Engineer: The target is the antitoxin of a RelE/RelB toxin-antitoxin system from Salinicoccus.

Target sequence: MRRVLKAADVREQWDQFNDDVIGSGPAFVEKDGREWVAISTGQFDAILNYFVLEAEYFNEEDGSVTFSMVDLDVAENGETKEAALDILVGELFEYAKEYQENFNMYFNSSNRQHHLPYVLKILSCDNKEILKTVVRY

Starting minibinder: MDEKFKEKVKEILEALKNGDEEKLKELLGKILYVSKNTIRFVDENDEIKSINPKIVARKLGIIK

Analyst: Every structure and binding outcome here comes from computation, with nothing measured.

Engineer: The first round changes the binder's arginine 40 to lysine and isoleucine 55 to methionine. Is predicted binding better, or not?

Analyst: Not. It's far worse. Arg40, on the binder's second strand, lies against target Tyr95, while Ile55, on its third helix, rests on target Thr66, Ala75, Glu76 and Asn77. Lysine lacks arginine's flat tip and methionine lacks isoleucine's branch. Either could matter, but the variant has no reliable placement to inspect.

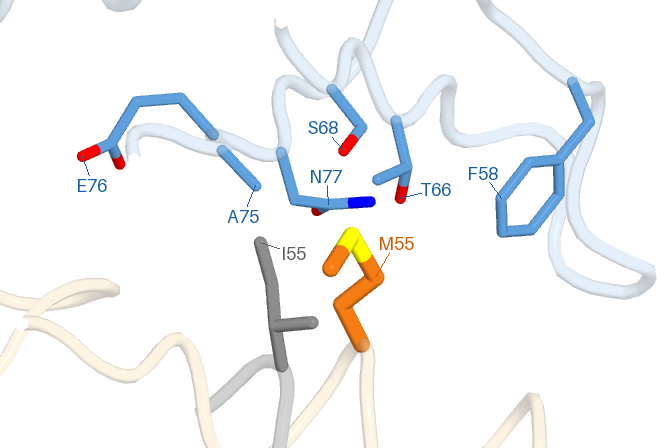
Isoleucine 55 to methionine near target Thr66, Ala75, Glu76 and Asn77, with the old side chain gray, the new one orange and target residues blue. Dashes in these pictures mark polar contacts in a single prediction; a bond that most other predictions lack is treated as absent in the text.

Engineer: After changing only the binder's arginine 40 to phenylalanine, is it expected to bind more or less avidly?

Analyst: Apparently neither, so the starting design remains the incumbent. The binder adopts a different pose, with Phe40 against target Met105, Tyr106 and Arg112 instead of Tyr95. A large, flat, uncharged group seems workable, though in another arrangement.

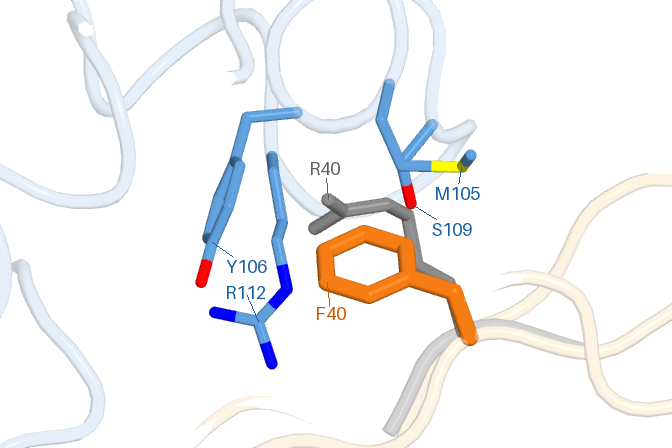
Arginine 40 to phenylalanine near target Met105, Tyr106 and Arg112, with the old binder laid onto the new pose.

Engineer: If we change the binder's isoleucine 48 to arginine and arginine 58 to glutamate, does its modelled hold differ?

Analyst: Yes, it loses hold badly, and no trustworthy pose emerges. Ile48, on the third strand, nestles against target Met105, Tyr106 and Arg112, with a backbone hydrogen bond to Arg112. Arg58, on the third helix, touches target Glu60 and forms a salt bridge with Asp62. Each change brings like charges together, so either could be responsible.

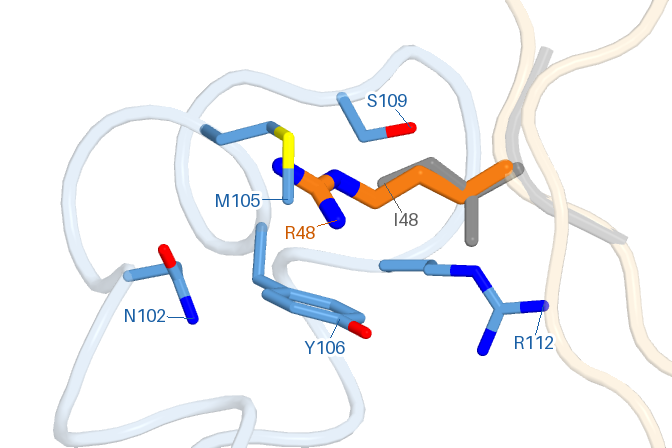
Isoleucine 48 to arginine near target Met105, Tyr106 and Arg112, with the variant laid onto the earlier pose.

Engineer: With the binder's tyrosine 33 to arginine and threonine 38 to lysine, is it predicted to be tighter or looser than the incumbent?

Analyst: Much looser. Tyr33, on the first strand, hydrogen bonds to target Glu91 and lies along Glu94 and Glu98. Thr38, in a loop, hydrogen bonds to target Glu76. Positive charges might seem to suit these acids, but the variant finds no convincing pose. Shape may matter more than charge.

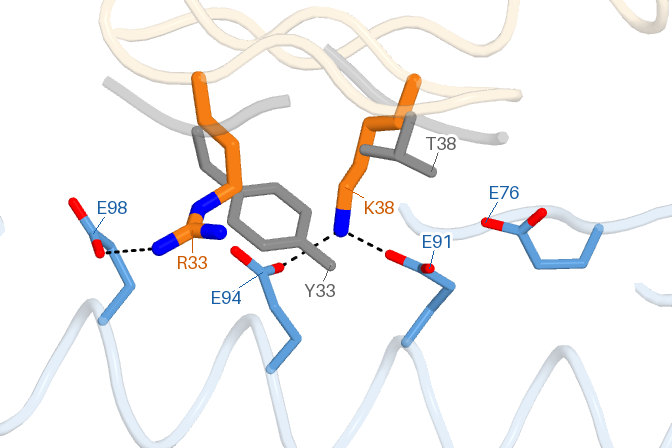
Tyrosine 33 to arginine and threonine 38 to lysine near target Glu76, Glu91, Glu94 and Glu98.

Engineer: How should the binder's arginine 40 to alanine rank against the incumbent in predicted binding?

Analyst: Far below it. Alanine removes most of the side chain that meets target Tyr95, and the binder's placement becomes uncertain. Since phenylalanine is tolerated, I infer that this position needs bulk more than it needs charge.

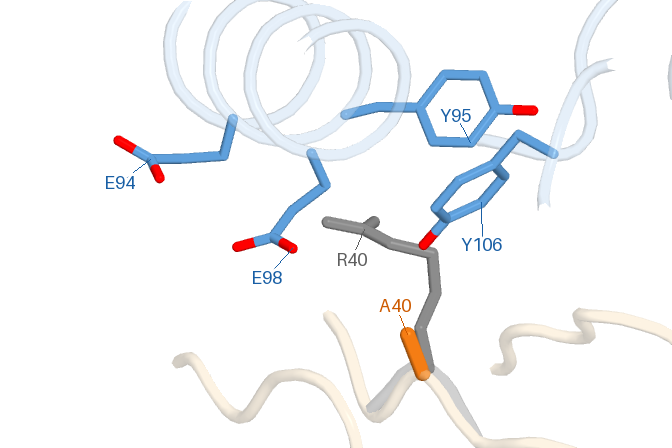
Arginine 40 to alanine near target Tyr95, Glu98 and Tyr106, with the variant laid onto the earlier pose.

Engineer: Tell me plainly whether the binder's threonine 38 to tyrosine, with arginine 40 to glutamate, helps or harms predicted binding.

Analyst: Harms, severely, leaving no dependable pose. A large ring replaces the compact threonine that bonds to target Glu76, and an acid replaces the arginine beside target Tyr95, on an already acidic helix. Crowding and repulsion are both plausible.

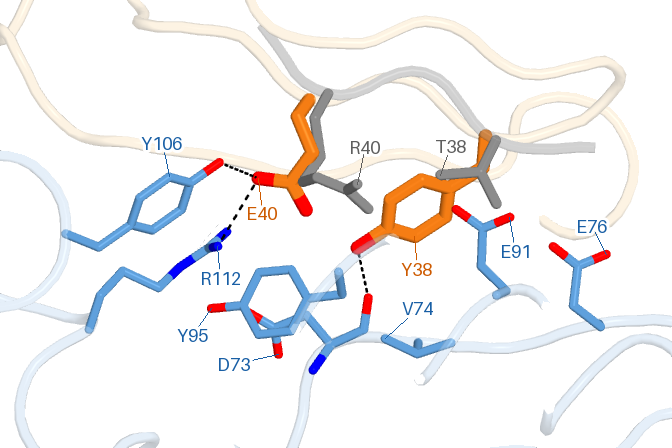
Threonine 38 to tyrosine and arginine 40 to glutamate near target Glu76, Glu91 and Tyr95.

Engineer: Is modelled binding better after the binder's leucine 32 to glutamate and tyrosine 33 to valine?

Analyst: No, it's far worse. Leu32, on the first strand, makes a hydrophobic contact with target Met105, which a charged side chain would suit poorly. Valine cannot reproduce Tyr33's hydrogen bond to target Glu91. With no credible pose, these explanations remain guesses.

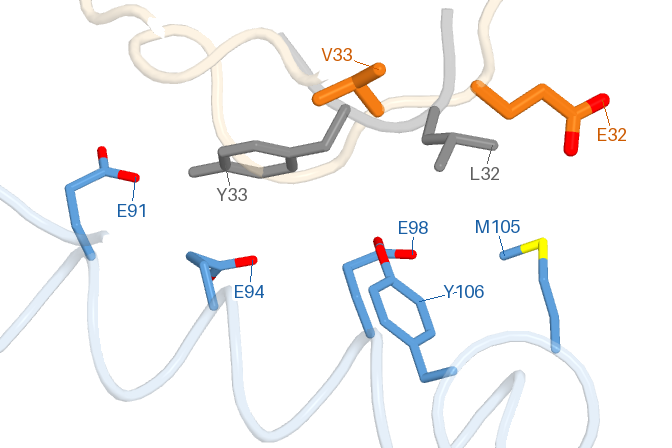
Leucine 32 to glutamate and tyrosine 33 to valine near target Glu91, Glu98 and Met105, with the variant laid onto the earlier pose.

Engineer: After the binder's asparagine 37 to glutamine and lysine 64 to valine, is it predicted to bind more or less avidly?

Analyst: More avidly, it seems, and this becomes the incumbent. In the binder's loop, Asn37 only leans on target Glu76, whereas the longer Gln37 reaches target Asn77 and hydrogen bonds to its backbone. Val64, at the binder's tail, gives up lysine's faint contact with target Asp62. Binder Arg58 gains a hydrogen bond to target Ser64, while binder Ile55 leaves Asn77. Glutamine's reach is an appealing explanation, but this round doesn't isolate it.

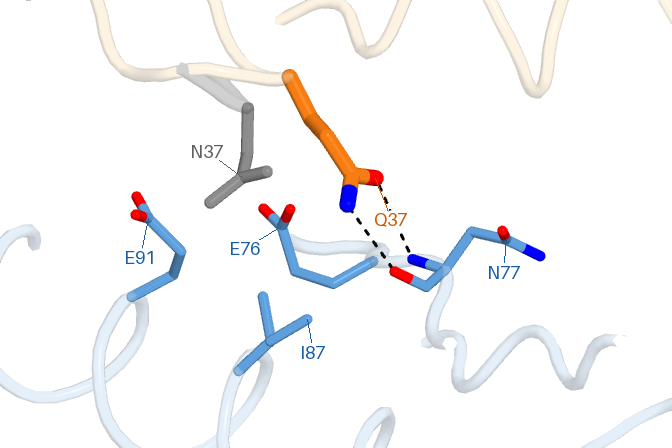
Asparagine 37 to glutamine near target Glu76 and Asn77.

Engineer: If we swap in isoleucine 55 to leucine and arginine 58 to valine, does the binder's predicted hold change?

Analyst: Yes, it loses hold. Leu55 keeps target Thr66 and Ala75 but drops Glu76. Arg58 in the incumbent forms salt bridges with target Glu60 and Asp62 and bonds to Ser64, whereas the short, neutral valine merely grazes Glu60. Lost packing and lost charge pairing could both contribute.

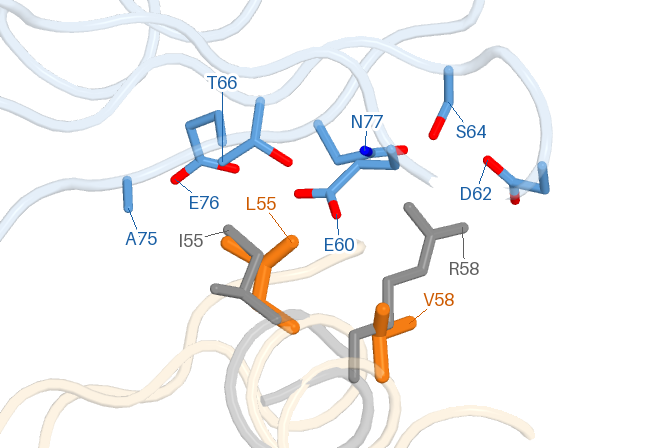
Isoleucine 55 to leucine and arginine 58 to valine near target Glu60, Asp62, Thr66 and Ala75.

Engineer: With tyrosine 33 to histidine and arginine 58 to lysine, is the binder modelled as tighter or looser than the incumbent?

Analyst: Tighter, so both changes carry forward. His33 keeps tyrosine's contacts with target Glu91, Glu94 and Glu98 and adds a hydrogen bond to Glu98, so a smaller polar ring appears to suit these acids. Lys58 retains the salt bridge to target Asp62 and touches Glu60 and Asn77, though the Glu60 bridge and Ser64 bond go. Binder Lys54 and Ile55 also settle against Asn77. Neither change can take sole credit.

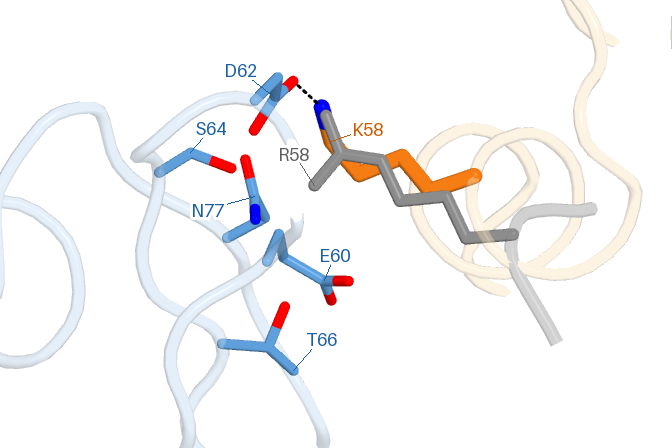
Arginine 58 to lysine near target Glu60, Asp62, Ser64 and Asn77.

Engineer: Where does the binder's glutamine 37 to arginine rank in predicted binding?

Analyst: Far below the incumbent. Arg37 lies against target Glu76 and Ile87, abandoning the backbone bond to Asn77. Binder His33 also loses its bonds to target Glu91 and Glu98 and its contact with Glu94. The larger side chain seems to unsettle the neighboring interface despite its complementary charge.

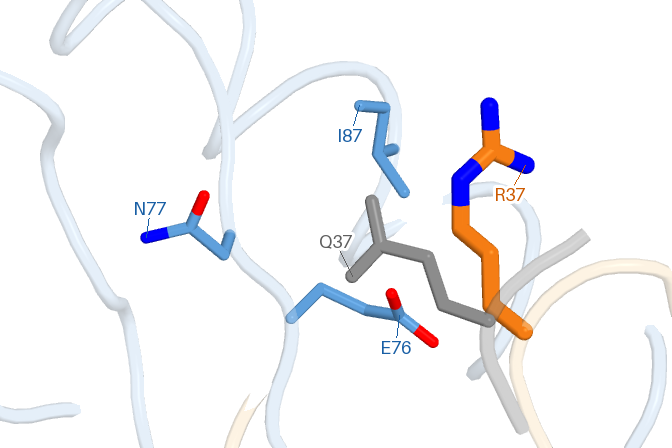
Glutamine 37 to arginine near target Glu76, Asn77 and Ile87.

Engineer: Do the binder's leucine 32 to methionine and isoleucine 55 to methionine help or harm modelled binding?

Analyst: They harm it greatly. Met32 still meets target Met105, but Met55 keeps only target Thr66 and Ala75, losing Glu76 and Asn77. Binder Lys54 parts from Asn77, and binder Lys58 from target Glu60. The losses cluster on the third helix, which casts suspicion on position 55 without clearing 32.

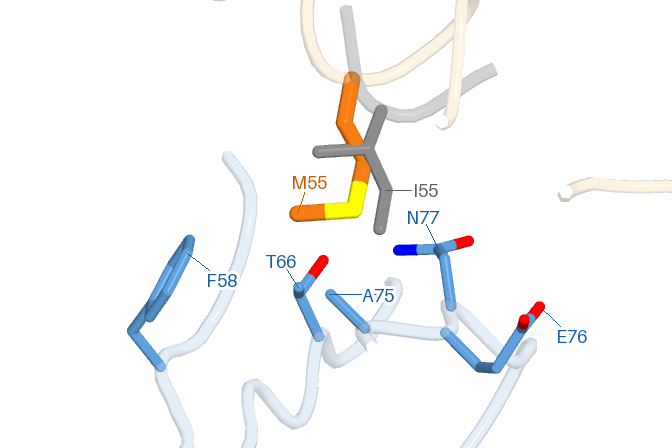
Isoleucine 55 to methionine near target Thr66, Ala75, Glu76 and Asn77.

Engineer: Is predicted binding better after the binder's leucine 32 to isoleucine and serine 35 to tyrosine, or not?

Analyst: Not. It's much worse. Ile32 leaves target Met105 and just brushes Glu98 and Tyr106. In the binder's loop, Ser35 hydrogen bonds to target Glu91, while Tyr35 spreads over Gly90, Glu91 and Glu94 without that bond. Binder Lys54 also stops resting on target Asn77. The added ring apparently cannot repay these losses.

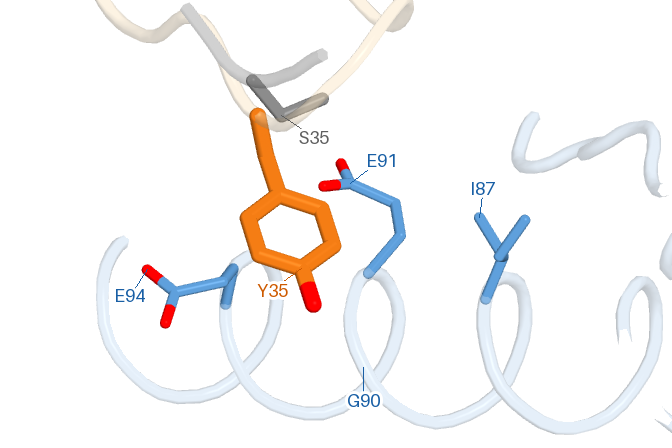
Serine 35 to tyrosine near target Gly90, Glu91 and Glu94.

Engineer: With arginine 40 to alanine, now in the current incumbent, is the binder expected to bind more or less avidly?

Analyst: Far less avidly, it seems. Here Arg40 forms salt bridges with target Glu91 and Glu98 besides lying on Tyr95. Alanine makes no lasting contact, and binder His33 loses its bonds to those same acids. That suggests the large side chain also supports its neighbor.

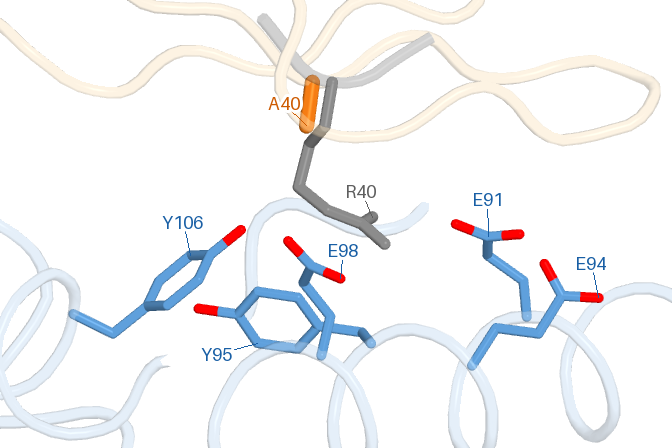
Arginine 40 to alanine near target Glu91, Tyr95 and Glu98.

Engineer: If we swap in glutamate 47 to proline and lysine 54 to glycine, does the binder's modelled hold differ?

Analyst: Yes, it weakens sharply. Position 47, on the third strand, is marginal either way, skimming target Ser110 before and Ser109 and Asn111 after. Gly54 forfeits lysine's hydrogen bond and packing with target Asn77. Binder Gln37 loses its bond there too, while binder His33 leaves target Glu94 and binder Lys58 leaves target Glu60. Proline can disrupt a strand and glycine a helix, so either might spread the damage.

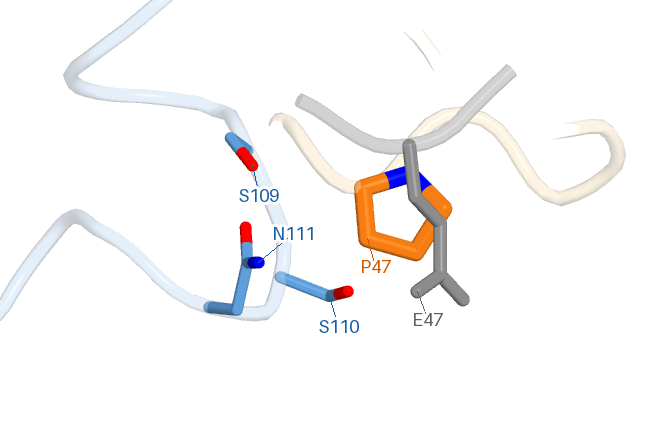
Glutamate 47 to proline near target Ser109, Ser110 and Asn111.

Engineer: With histidine 33 to tyrosine and arginine 40 to lysine, is the binder predicted to be tighter or looser?

Analyst: Far looser, with no reliable pose. Both incumbent residues engage target Glu91 and Glu98. Tyr33 is workable in earlier designs, whereas Lys40 also appears in the first round's collapse. I suspect lysine cannot replace arginine's broad tip, though that change is never tried alone.

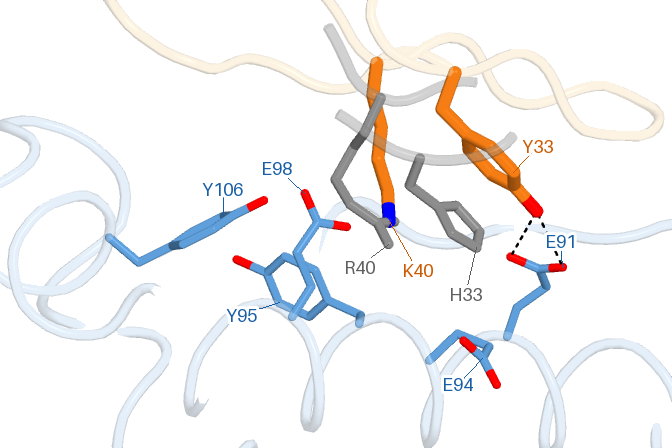
Histidine 33 to tyrosine and arginine 40 to lysine near target Glu91, Tyr95 and Glu98.

Engineer: How should the binder's valine 64 to lysine rank in predicted binding?

Analyst: Above the incumbent, which it replaces. Valine has no persistent contact, while the restored lysine lightly brushes target Glu61 and Asp62. Attraction to that acidic loop may help, although such faint contact explains little. It also suggests that Gln37 drove the earlier paired gain.

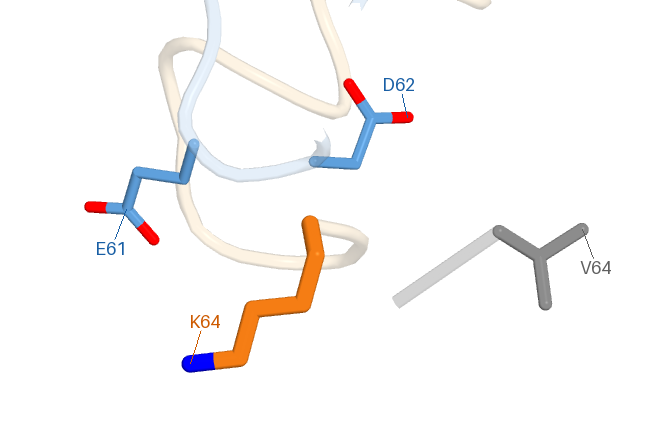
Valine 64 to lysine near target Glu61 and Asp62, with the old binder laid onto the new pose.

Engineer: Tell me plainly whether the binder's isoleucine 48 to methionine helps or harms predicted binding.

Analyst: Harms. Met48 still lies against target Met105, Tyr106 and Arg112 and keeps the backbone bond to Arg112, but loses the one to Asn111. Binder Leu32 slips off Met105, and binder Arg40 loses a hydrogen bond to Tyr106. Isoleucine's particular shape may hold this region in register.

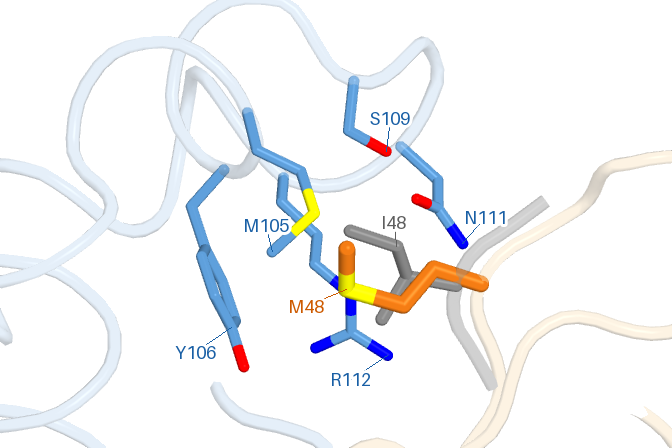
Isoleucine 48 to methionine near target Met105, Tyr106, Asn111 and Arg112.

Engineer: Is modelled binding better after the binder's serine 35 to tyrosine and isoleucine 48 to valine?

Analyst: No, far worse, and the pose is uncertain. Tyrosine again displaces the serine that bonds to target Glu91, while valine keeps isoleucine's branch but offers less surface to target Met105 and Tyr106. Either change could be the cause.

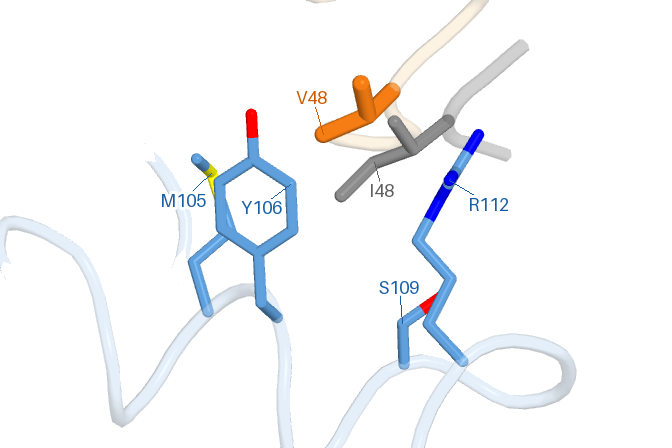
Isoleucine 48 to valine near target Met105, Tyr106 and Arg112.

Engineer: Which design comes out best overall?

Analyst: The one carrying tyrosine 33 to histidine, asparagine 37 to glutamine and arginine 58 to lysine, with Lys64 restored. Its interface is confidently modelled, and it is predicted to bind far better than the start.

Final sequence: MDEKFKEKVKEILEALKNGDEEKLKELLGKILHVSKQTIRFVDENDEIKSINPKIVAKKLGIIK

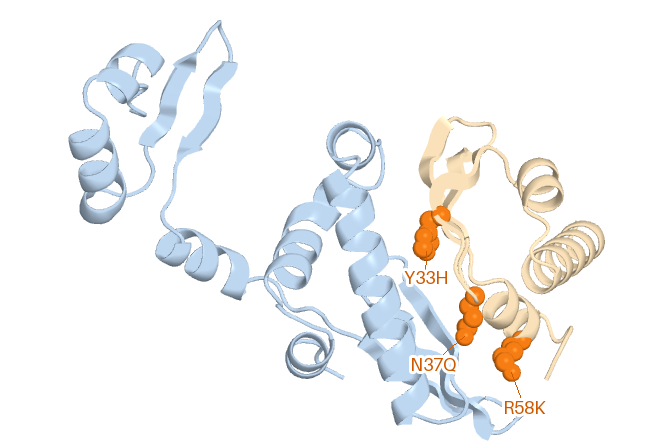
The whole final complex, with the target pale blue, the binder pale orange and side chains that differ from the start as orange spheres.

Engineer: What does this target want from a binder?

Analyst: The predictions favor compact polar groups at the acidic patch around target Glu91, supplied by binder His33 and Ser35. They favor a large, flat-ended side chain at binder position 40, with arginine meeting target Tyr95 and Tyr106. Beside target Met105 they favor hydrophobic Leu32 and Ile48, with the latter's backbone bonding to target Asn111 and Arg112.

Along target residues 75 to 77, the preferred binder has Gln37, Thr38, Asn52 and Lys54 for hydrogen bonds and Ile55 for packing, although Asn52 is never varied. Binder Lys58 and Lys64 offer positive charge to the loop around target Asp62.

The clearest things to avoid in the binder are alanine at 40, arginine at 37 and methionine at 48. Paired changes also caution against bulk at 35 or 38, lysine at 40, methionine at 55, losing the positive charge at 58, and proline or glycine in the contacting strand and helix. Acidic as this target is, the predictions favor positive charge only where the side chain also fits.